# Antibody Fv design against a Salegentibacter peptidoglycan-binding domain-containing protein

Target sequence: MPTTKISFSKKILKRGDTGEDVVYLQDALKILDFDCGTSDGKFGPMTERALKEFQATNMDLAVTGIFDKDSRENMANVLNSD

Starting Fv, with each chain numbered sequentially: VH: EVQLVESGGGLVQPDGSLRLSCAVSGYSINPNHRMNWIRQTPGKGLEWVASVTLGSKTFYNPSVKGRITISRDGSKNTFYLQMNSLRAEDTAVYYCAKTSYDFRSKLLVVWGQGTLVTVSS VL: DIQLTQSPSSLSASVGDRVTITCRASKSISYGFDYGLNWYQQKPGRAPKLLIYAASSLASGVPSRFSGSGSGTDFTLTISSLQPEDFATYYCQQSSISSTTFGQGTKVEIK

The predicted pose of the binder on its target:
Amino acid sequence: MPTTKISFSKKILKRGDTGEDVVYLQDALKILDFDCGTSDGKFGPMTERALKEFQATNMDLAVTGIFDKDSRENMANVLNSD
Amino acid sequence: EVQLVESGGGLVQPDGSLRLSCAVSGYSINPNHRMNWIRQTPGKGLEWVASVTLGSKTFYNPSVKGRITISRDGSKNTFYLQMNSLRAEDTAVYYCAKTSYDFRSKLLVVWGQGTLVTVSS
Amino acid sequence: DIQLTQSPSSLSASVGDRVTITCRASKSISYGFDYGLNWYQQKPGRAPKLLIYAASSLASGVPSRFSGSGSGTDFTLTISSLQPEDFATYYCQQSSISSTTFGQGTKVEIK
């Protein structure tokens, strides 16, 4: 199966941030079944809640609602696992 | 290589119960793996039944809600479909299928060969 | 949830013919899981096999005579030159956050 490996930019993303990096995070959250609503590129309350739900699935992640290095690496690993 | 083998099908009376198994070989199951049950009848084709996802979220086709439960047992490398209050319309070949991800898609790449469930009086 | 309707339900064609199968979604398939419509081939007595994903991407090992296209509500699977081994039933499929839906299938028979 020709699967493209997923990677994220190195930016830390949090409530209030905007841009295409936020769109990419929002799409990734929805692919993993964490509903953040429309991928509008605005890191609002729904994106924060969805990210916290994702973080809660892994004991090694702090449940902060902040898309930091550890969260980024974990999400990429999940999306790229076979 | 990853392989899926369904078992537990057979003949059952209406309102009866049956537990299907999906045995996984070639890797250890974990929260990162999404597994699906899909059934097929000659007249209706393929119909999604249930999924279990990351963080053990479960999703069900409304047609089976309240009667069917999907679960997993990592120690046995096995997924289960518990079916209760069975009806004639539940007669089908039941497949398990593993989800793989592409950025914008969920893909059903690895399938088992199926197990037949027949509900008749 | 999104319903998928395939056309035709069955067809007969000769080896070498161009075959087109359509899949219409009840709502526009958009970003995320809803964006990529997938196509599967199933031969009698066998499990389905992925052919096309994300509307147009060819799965590994699938012959190049298969192609997919479309967006929004209208999608097509094309076999550019039908071969005897392409006798099968074809299904379109999509997933949302809470559900997965298949089309009703299209049976392709060789004349």

The structures here are computed, and every effect on binding is a model's prediction, with nothing measured.

## The light CDR3 and target D33

Round 1 substitutes light S98G, and predicted affinity rises sharply. The serine has no stable contact, whereas the glycine hydrogen-bonds to target D33 through its backbone. Glycine's flexibility probably lets the loop turn that backbone toward the aspartate. Elsewhere, heavy L107 gains contact with target P2, and heavy K57 loses its salt bridge to target E53. This design becomes the parent.

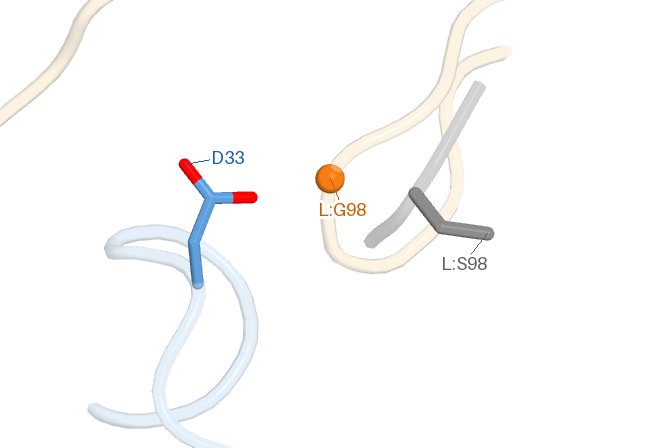
Light S98G beside target D33, with the old side chain in gray, the new one in orange and target residues in blue. Only one of the repeated predictions is pictured each time, with dashes for its possible hydrogen bonds; the text follows the consensus of the predictions, so the two can differ.

## The heavy CDR3 and its neighbors

Round 2 combines heavy D102N, R104K and S105D with light S60T, and the predicted effect is strongly negative. Heavy D102 lies against target P2 and hydrogen-bonds to T4, while the asparagine only grazes target L79. The lysine keeps the charge of heavy R104 but loses its salt bridge to target D27, perhaps for want of arginine's reach. The other two positions lose faint contacts. The parent stays.

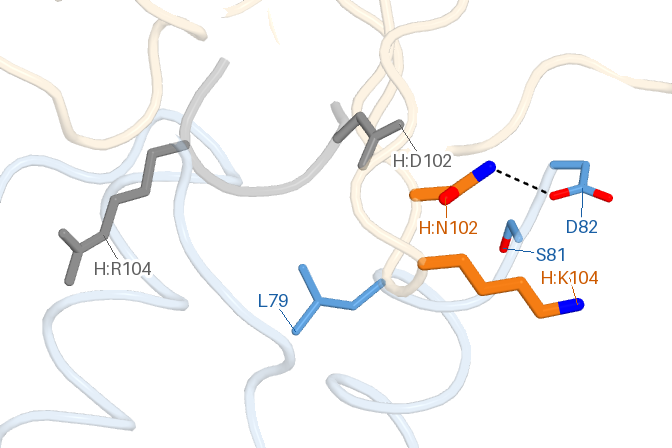
Heavy D102N and R104K near target L79, S81 and D82, with the old binder laid onto the new pose.

In round 3, heavy H33T, L54S and Y101K are predicted to be very harmful. Heavy L54 fills a largely hydrophobic patch of target F34, F54, T57 and V78, which serine is too small to cover. Heavy Y101 rests on target I31, L32 and L79, but the lysine turns to target D82. Neither residue at heavy 33 holds a contact, and heavy R34 trades its salt bridge with target D33 for one with D82. The new polar bonds apparently cannot replace the lost packing.

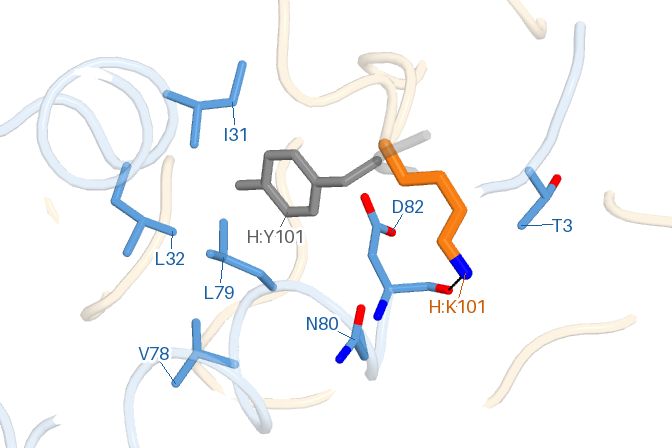
Heavy Y101K with target I31, L32, L79 and D82.

Round 4 brings heavy G55Q and Y101L with light F33M, and predicted affinity falls steeply. The glutamine adds a hydrogen bond to the backbone of target T57. The leucine keeps target L79 and bonds to D82 through its backbone, but releases I31 and L32. The methionine gives up the phenylalanine's spread over target I6, Y24, D27, A28 and I31. Reduced hydrophobic coverage is a plausible cause.

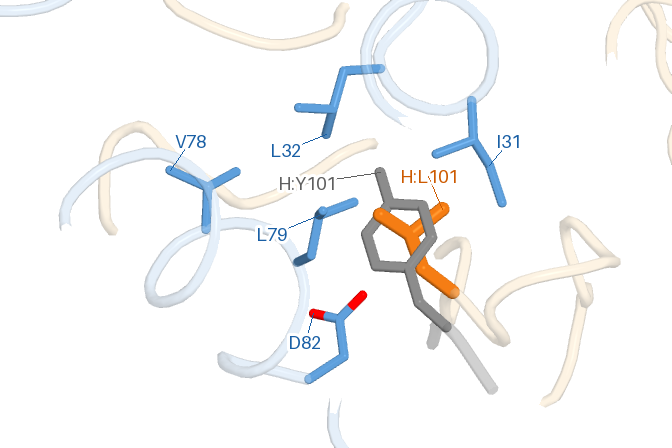
Heavy Y101L with target I31, L32, L79 and D82.

Heavy S100P, heavy K106W and light G32R, in round 5, have a large negative predicted effect. The model cannot place the complex confidently, so only the old contacts offer clues. Heavy S100 and light G32 are marginal in the parent, but heavy K106 lies against target I31, bonds to its backbone and forms a salt bridge with D33. Tryptophan cannot supply that charge, and the proline may also distort the loop.

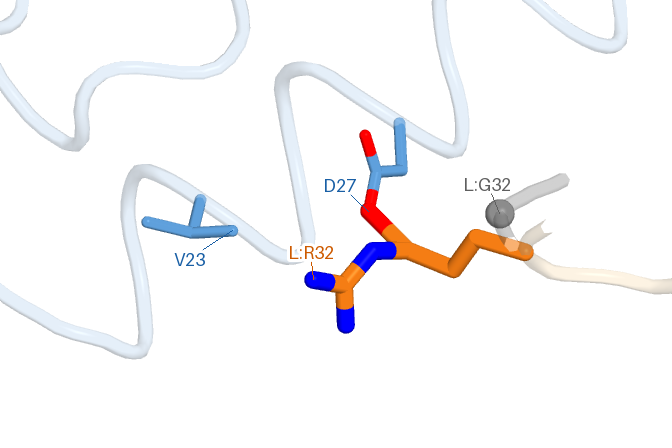
Light G32R near target V23 and D27.

Round 6, with heavy G55A, heavy Y101D and light S96Q, is predicted to be highly harmful. Again no reliable pose emerges. Heavy G55 and light S96 only brush the target in the parent, so suspicion falls on the aspartate, which puts a negative charge where tyrosine covers hydrophobic residues.

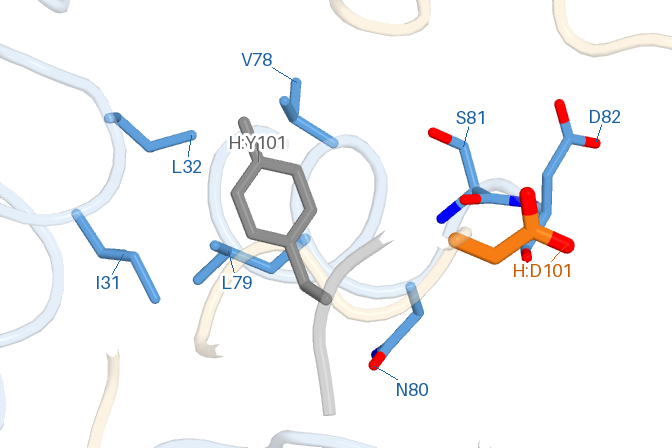
Heavy Y101D near target I31, L32, L79 and D82, with the variant laid onto the earlier design's pose.

Predicted affinity falls a long way with round 7's heavy K57G, F59H, Y101F and V109I. The glycine loses the lysine's bond to the backbone of target D33 and its contact with F34. The histidine loosens contact with target D33, and the isoleucine leaves target M1 and P2. The phenylalanine only skims target D82, and heavy R34 loses its salt bridge. With so much changed, the missing tyrosine hydroxyl cannot be singled out.

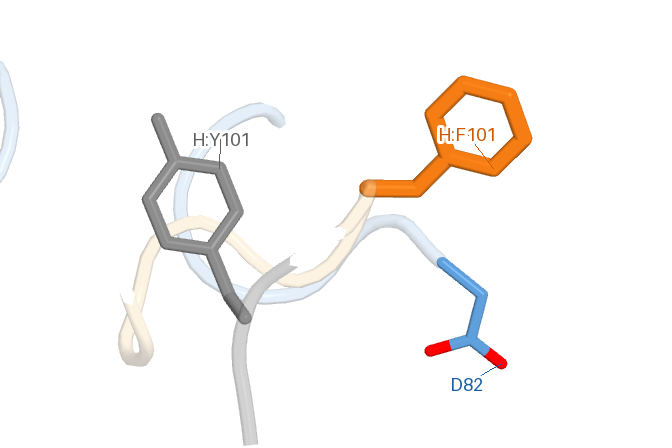
Heavy Y101F near target D82, with the old binder laid onto the new pose.

## The CDR1 loops and the surface around target K30 and I31

Round 8 makes heavy Y27L, heavy S105N and light Y35F, and the predicted effect is positive. Light 35 goes from grazing target K30 to resting against K30 and I31, a surface suited to a nonpolar ring. Heavy 27 stays out of contact and heavy 105 still just reaches target I31, so the contacts would not explain any contribution from those two. All three substitutions pass into the new parent.

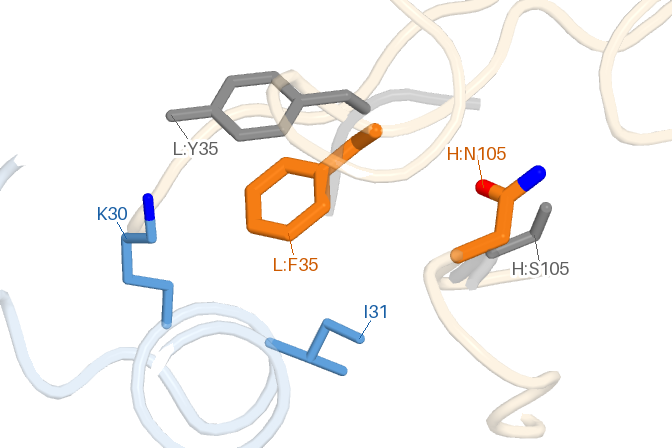
Light Y35F and heavy S105N beside target K30 and I31.

Round 9's heavy H33Y, T53Y and Y101I with light F33Y are predicted to be very harmful. Heavy 33 remains marginal, heavy Y53 adds a bond to the backbone of target L32, and light Y33 gains one to target D35. However, the isoleucine holds only I31 of the target's I31, L32 and L79 patch, despite a backbone bond to D82. Heavy K57 and S100 also lose hydrogen bonds. These losses seem to outweigh the gains.

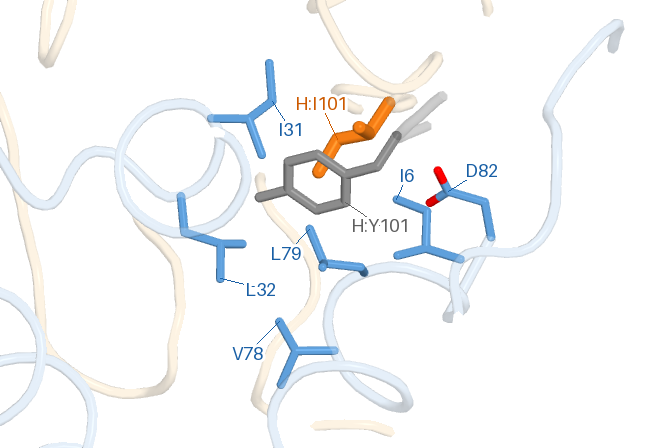
Heavy Y101I with target I31, L32, L79 and D82.

## The heavy CDR2 and the surface around target D33 and F34

In round 10, heavy F59Y and F103T join light F33S and I97P, and predicted affinity falls sharply. The tyrosine gains a bond to the backbone of target D33 while heavy K57 loses its own. The proline keeps the isoleucine's contacts with target K30, D33 and D35, and light 33 remains peripheral. The threonine loses target Y24, possibly because it is too short.

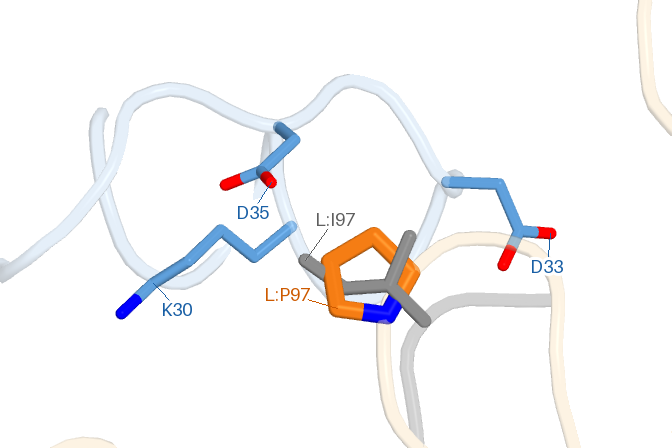
Light I97P against target K30, D33 and D35.

The predicted effect of round 11, heavy L54W, G55S and D102S, is negative. The serines contact target T57 and P2 respectively, but the tryptophan holds none of the leucine's hydrophobic patch. Heavy CDR1 gains contacts that seem insufficient to compensate. Taken with round 3, this suggests that heavy 54 needs a medium-sized nonpolar side chain.

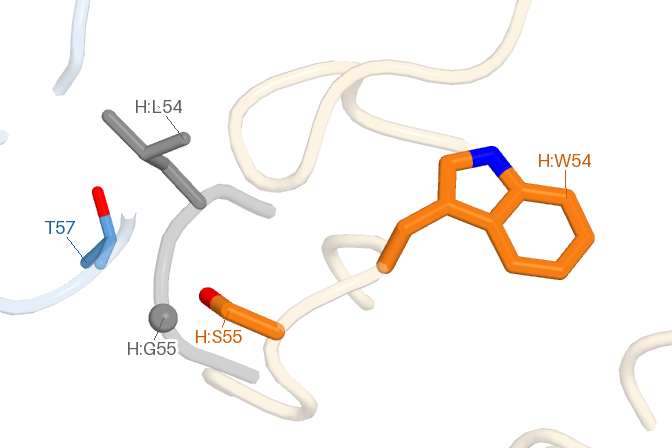
Heavy L54W and G55S near target T57, with the old binder laid onto the new pose.

Round 12 pairs heavy K57I and Y101A with light F35V and I97W, which is predicted to be severely harmful. The model finds no dependable arrangement. The set removes a hydrogen-bond donor at heavy 57, shrinks two rings that cover target I31 and adds bulk beside target D33, any of which could matter.

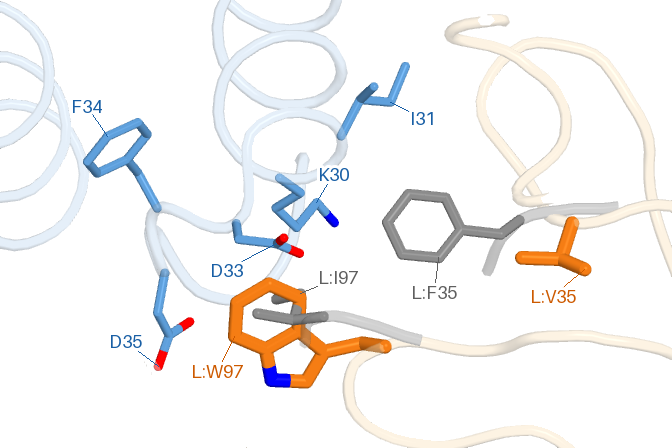
Light I97W and F35V near target K30, I31, D33, F34 and D35.

## Contacts from target Y24 to F34

Heavy F103L, alone in round 13, is predicted to be harmless, though no improvement. Leucine meets target Y24 as phenylalanine does, although heavy R104 loses some packing against target D27 and I31. An aromatic ring appears unnecessary here, and the parent keeps its phenylalanine.

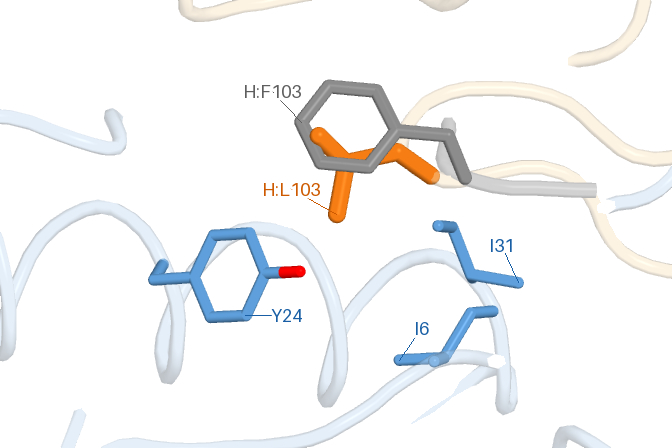
Heavy F103L with target I6, Y24 and I31.

With heavy G55L and K57L plus light G32Y and S60M in round 14, predicted affinity falls heavily. No trustworthy pose results. Leucine's side chain cannot make the bond from heavy 57 to the backbone of target D33, and the bulky replacements for two glycines may strain their loops. Light S60 only grazes target M1 in the parent.

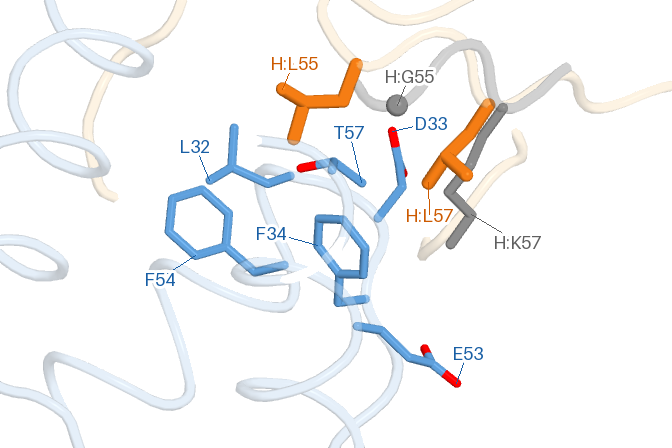
Heavy K57L and G55L near target D33, F34 and T57.

Round 15 reverts light F35Y, and predicted affinity is essentially unchanged. The tyrosine loses contact with target K30 and I31, while light S60 gains target M1. The phenylalanine's packing therefore seems dispensable, and round 8's gain more likely involves heavy Y27L, S105N or both. The parent is retained.

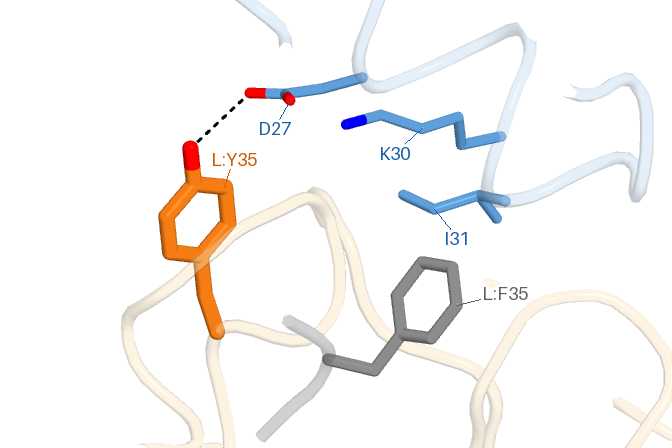
Light F35Y near target D27, K30 and I31.

Round 16 tries heavy Y101R, N105S and L107Y, with a strongly negative predicted effect. The arginine leaves the hydrophobic patch for the backbone of target S81, echoing the lysine in round 3. The serine loses a faint contact with target I31, and the new tyrosine only skims target M1 and P2, where leucine sits against P2.

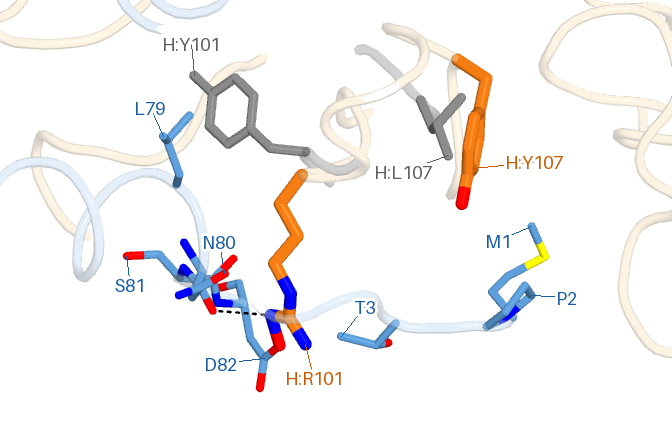
Heavy Y101R and L107Y near target M1, P2, L79 and S81.

Heavy N32M, heavy R104V and light S96K, in round 17, are predicted to be very harmful. The methionine loses target V78, and the lysine loses a slight contact with target D33. Valine cannot form the arginine's salt bridge to target D27, and heavy K106 loses its bond to the backbone of target I31. As in round 2, losing the D27 bridge accompanies a large decline.

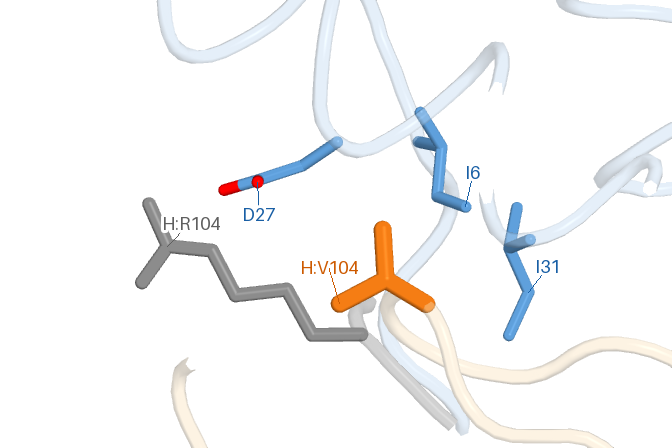
Heavy R104V with target I6, D27 and I31.

Round 18 combines heavy K57R with light G32S, F33G and F35Y, and predicted affinity rises. Arginine, with more hydrogen-bond donors than lysine, reaches the backbones of both target L32 and D33 while keeping contact with F34. The serine turns a faint contact with target D27 into a hydrogen bond, and heavy H33 gains one to the backbone of target S81. Light G33 and Y35 hold no stable contacts. The new bonds probably explain the gain, though none is isolated, and all four substitutions are kept.

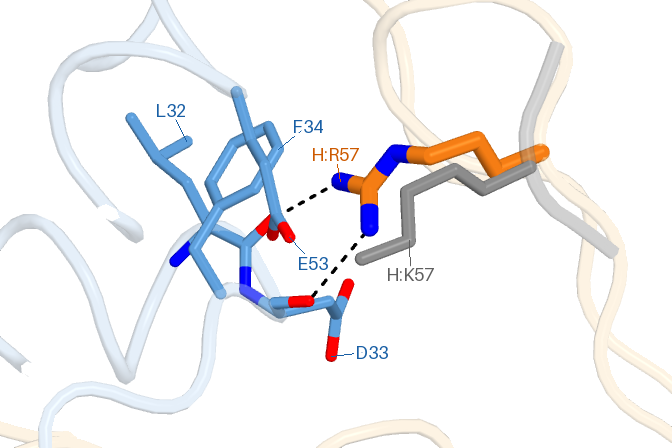
Heavy K57R with target L32, D33, F34 and E53.

## The complex as a whole

The round 18 design is the best overall, with a confidently modelled interface and much higher predicted affinity than the start. It carries heavy Y27L, K57R and S105N and light G32S, F33G and S98G, with light 35 back at tyrosine.

Final sequence: VH: EVQLVESGGGLVQPDGSLRLSCAVSGLSINPNHRMNWIRQTPGKGLEWVASVTLGSRTFYNPSVKGRITISRDGSKNTFYLQMNSLRAEDTAVYYCAKTSYDFRNKLLVVWGQGTLVTVSS VL: DIQLTQSPSSLSASVGDRVTITCRASKSISYSGDYGLNWYQQKPGRAPKLLIYAASSLASGVPSRFSGSGSGTDFTLTISSLQPEDFATYYCQQSSIGSTTFGQGTKVEIK

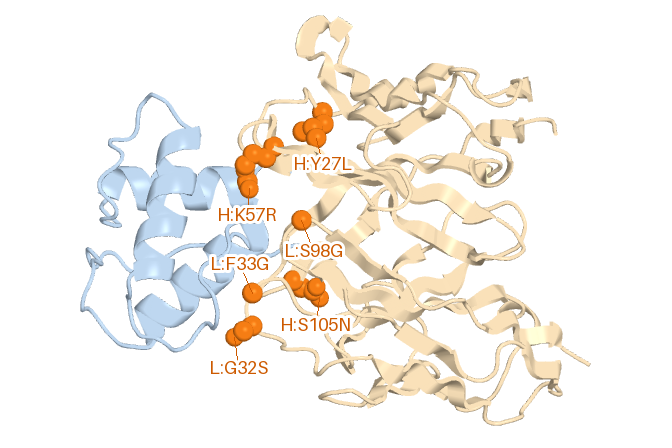
The final complex, with the target in pale blue, the binder in pale orange and side chains that differ from the start as orange spheres.

## What this target wants

The predictions favor surrounding target D33 with positive charges and hydrogen-bond partners: heavy R34 and K106 for salt bridges, heavy T53 for a hydrogen bond, and heavy R57 for the nearby backbone. Heavy F59 and light I97 enclose the site. Glycine at light 98, which adds a backbone bond, is the only gain isolated to one substitution. Target D27 is served by arginine at heavy 104 and a small polar residue at light 32, and target D82 by heavy K98.

For the hydrophobic patches, the predictions favor leucine at heavy 54, against target F34, F54 and V78, and tyrosine at heavy 101, across target I31, L32 and L79. Heavy 103 accepts phenylalanine or leucine, light 35 accepts phenylalanine or tyrosine, and light 33 can do without a ring.

They disfavor replacing heavy Y101, L54 or R104, removing the positive charge at heavy 57 or 106, enlarging heavy G55 and putting bulk at light 32. Each of these changes comes only in combination with others, so the individual warnings remain inferences.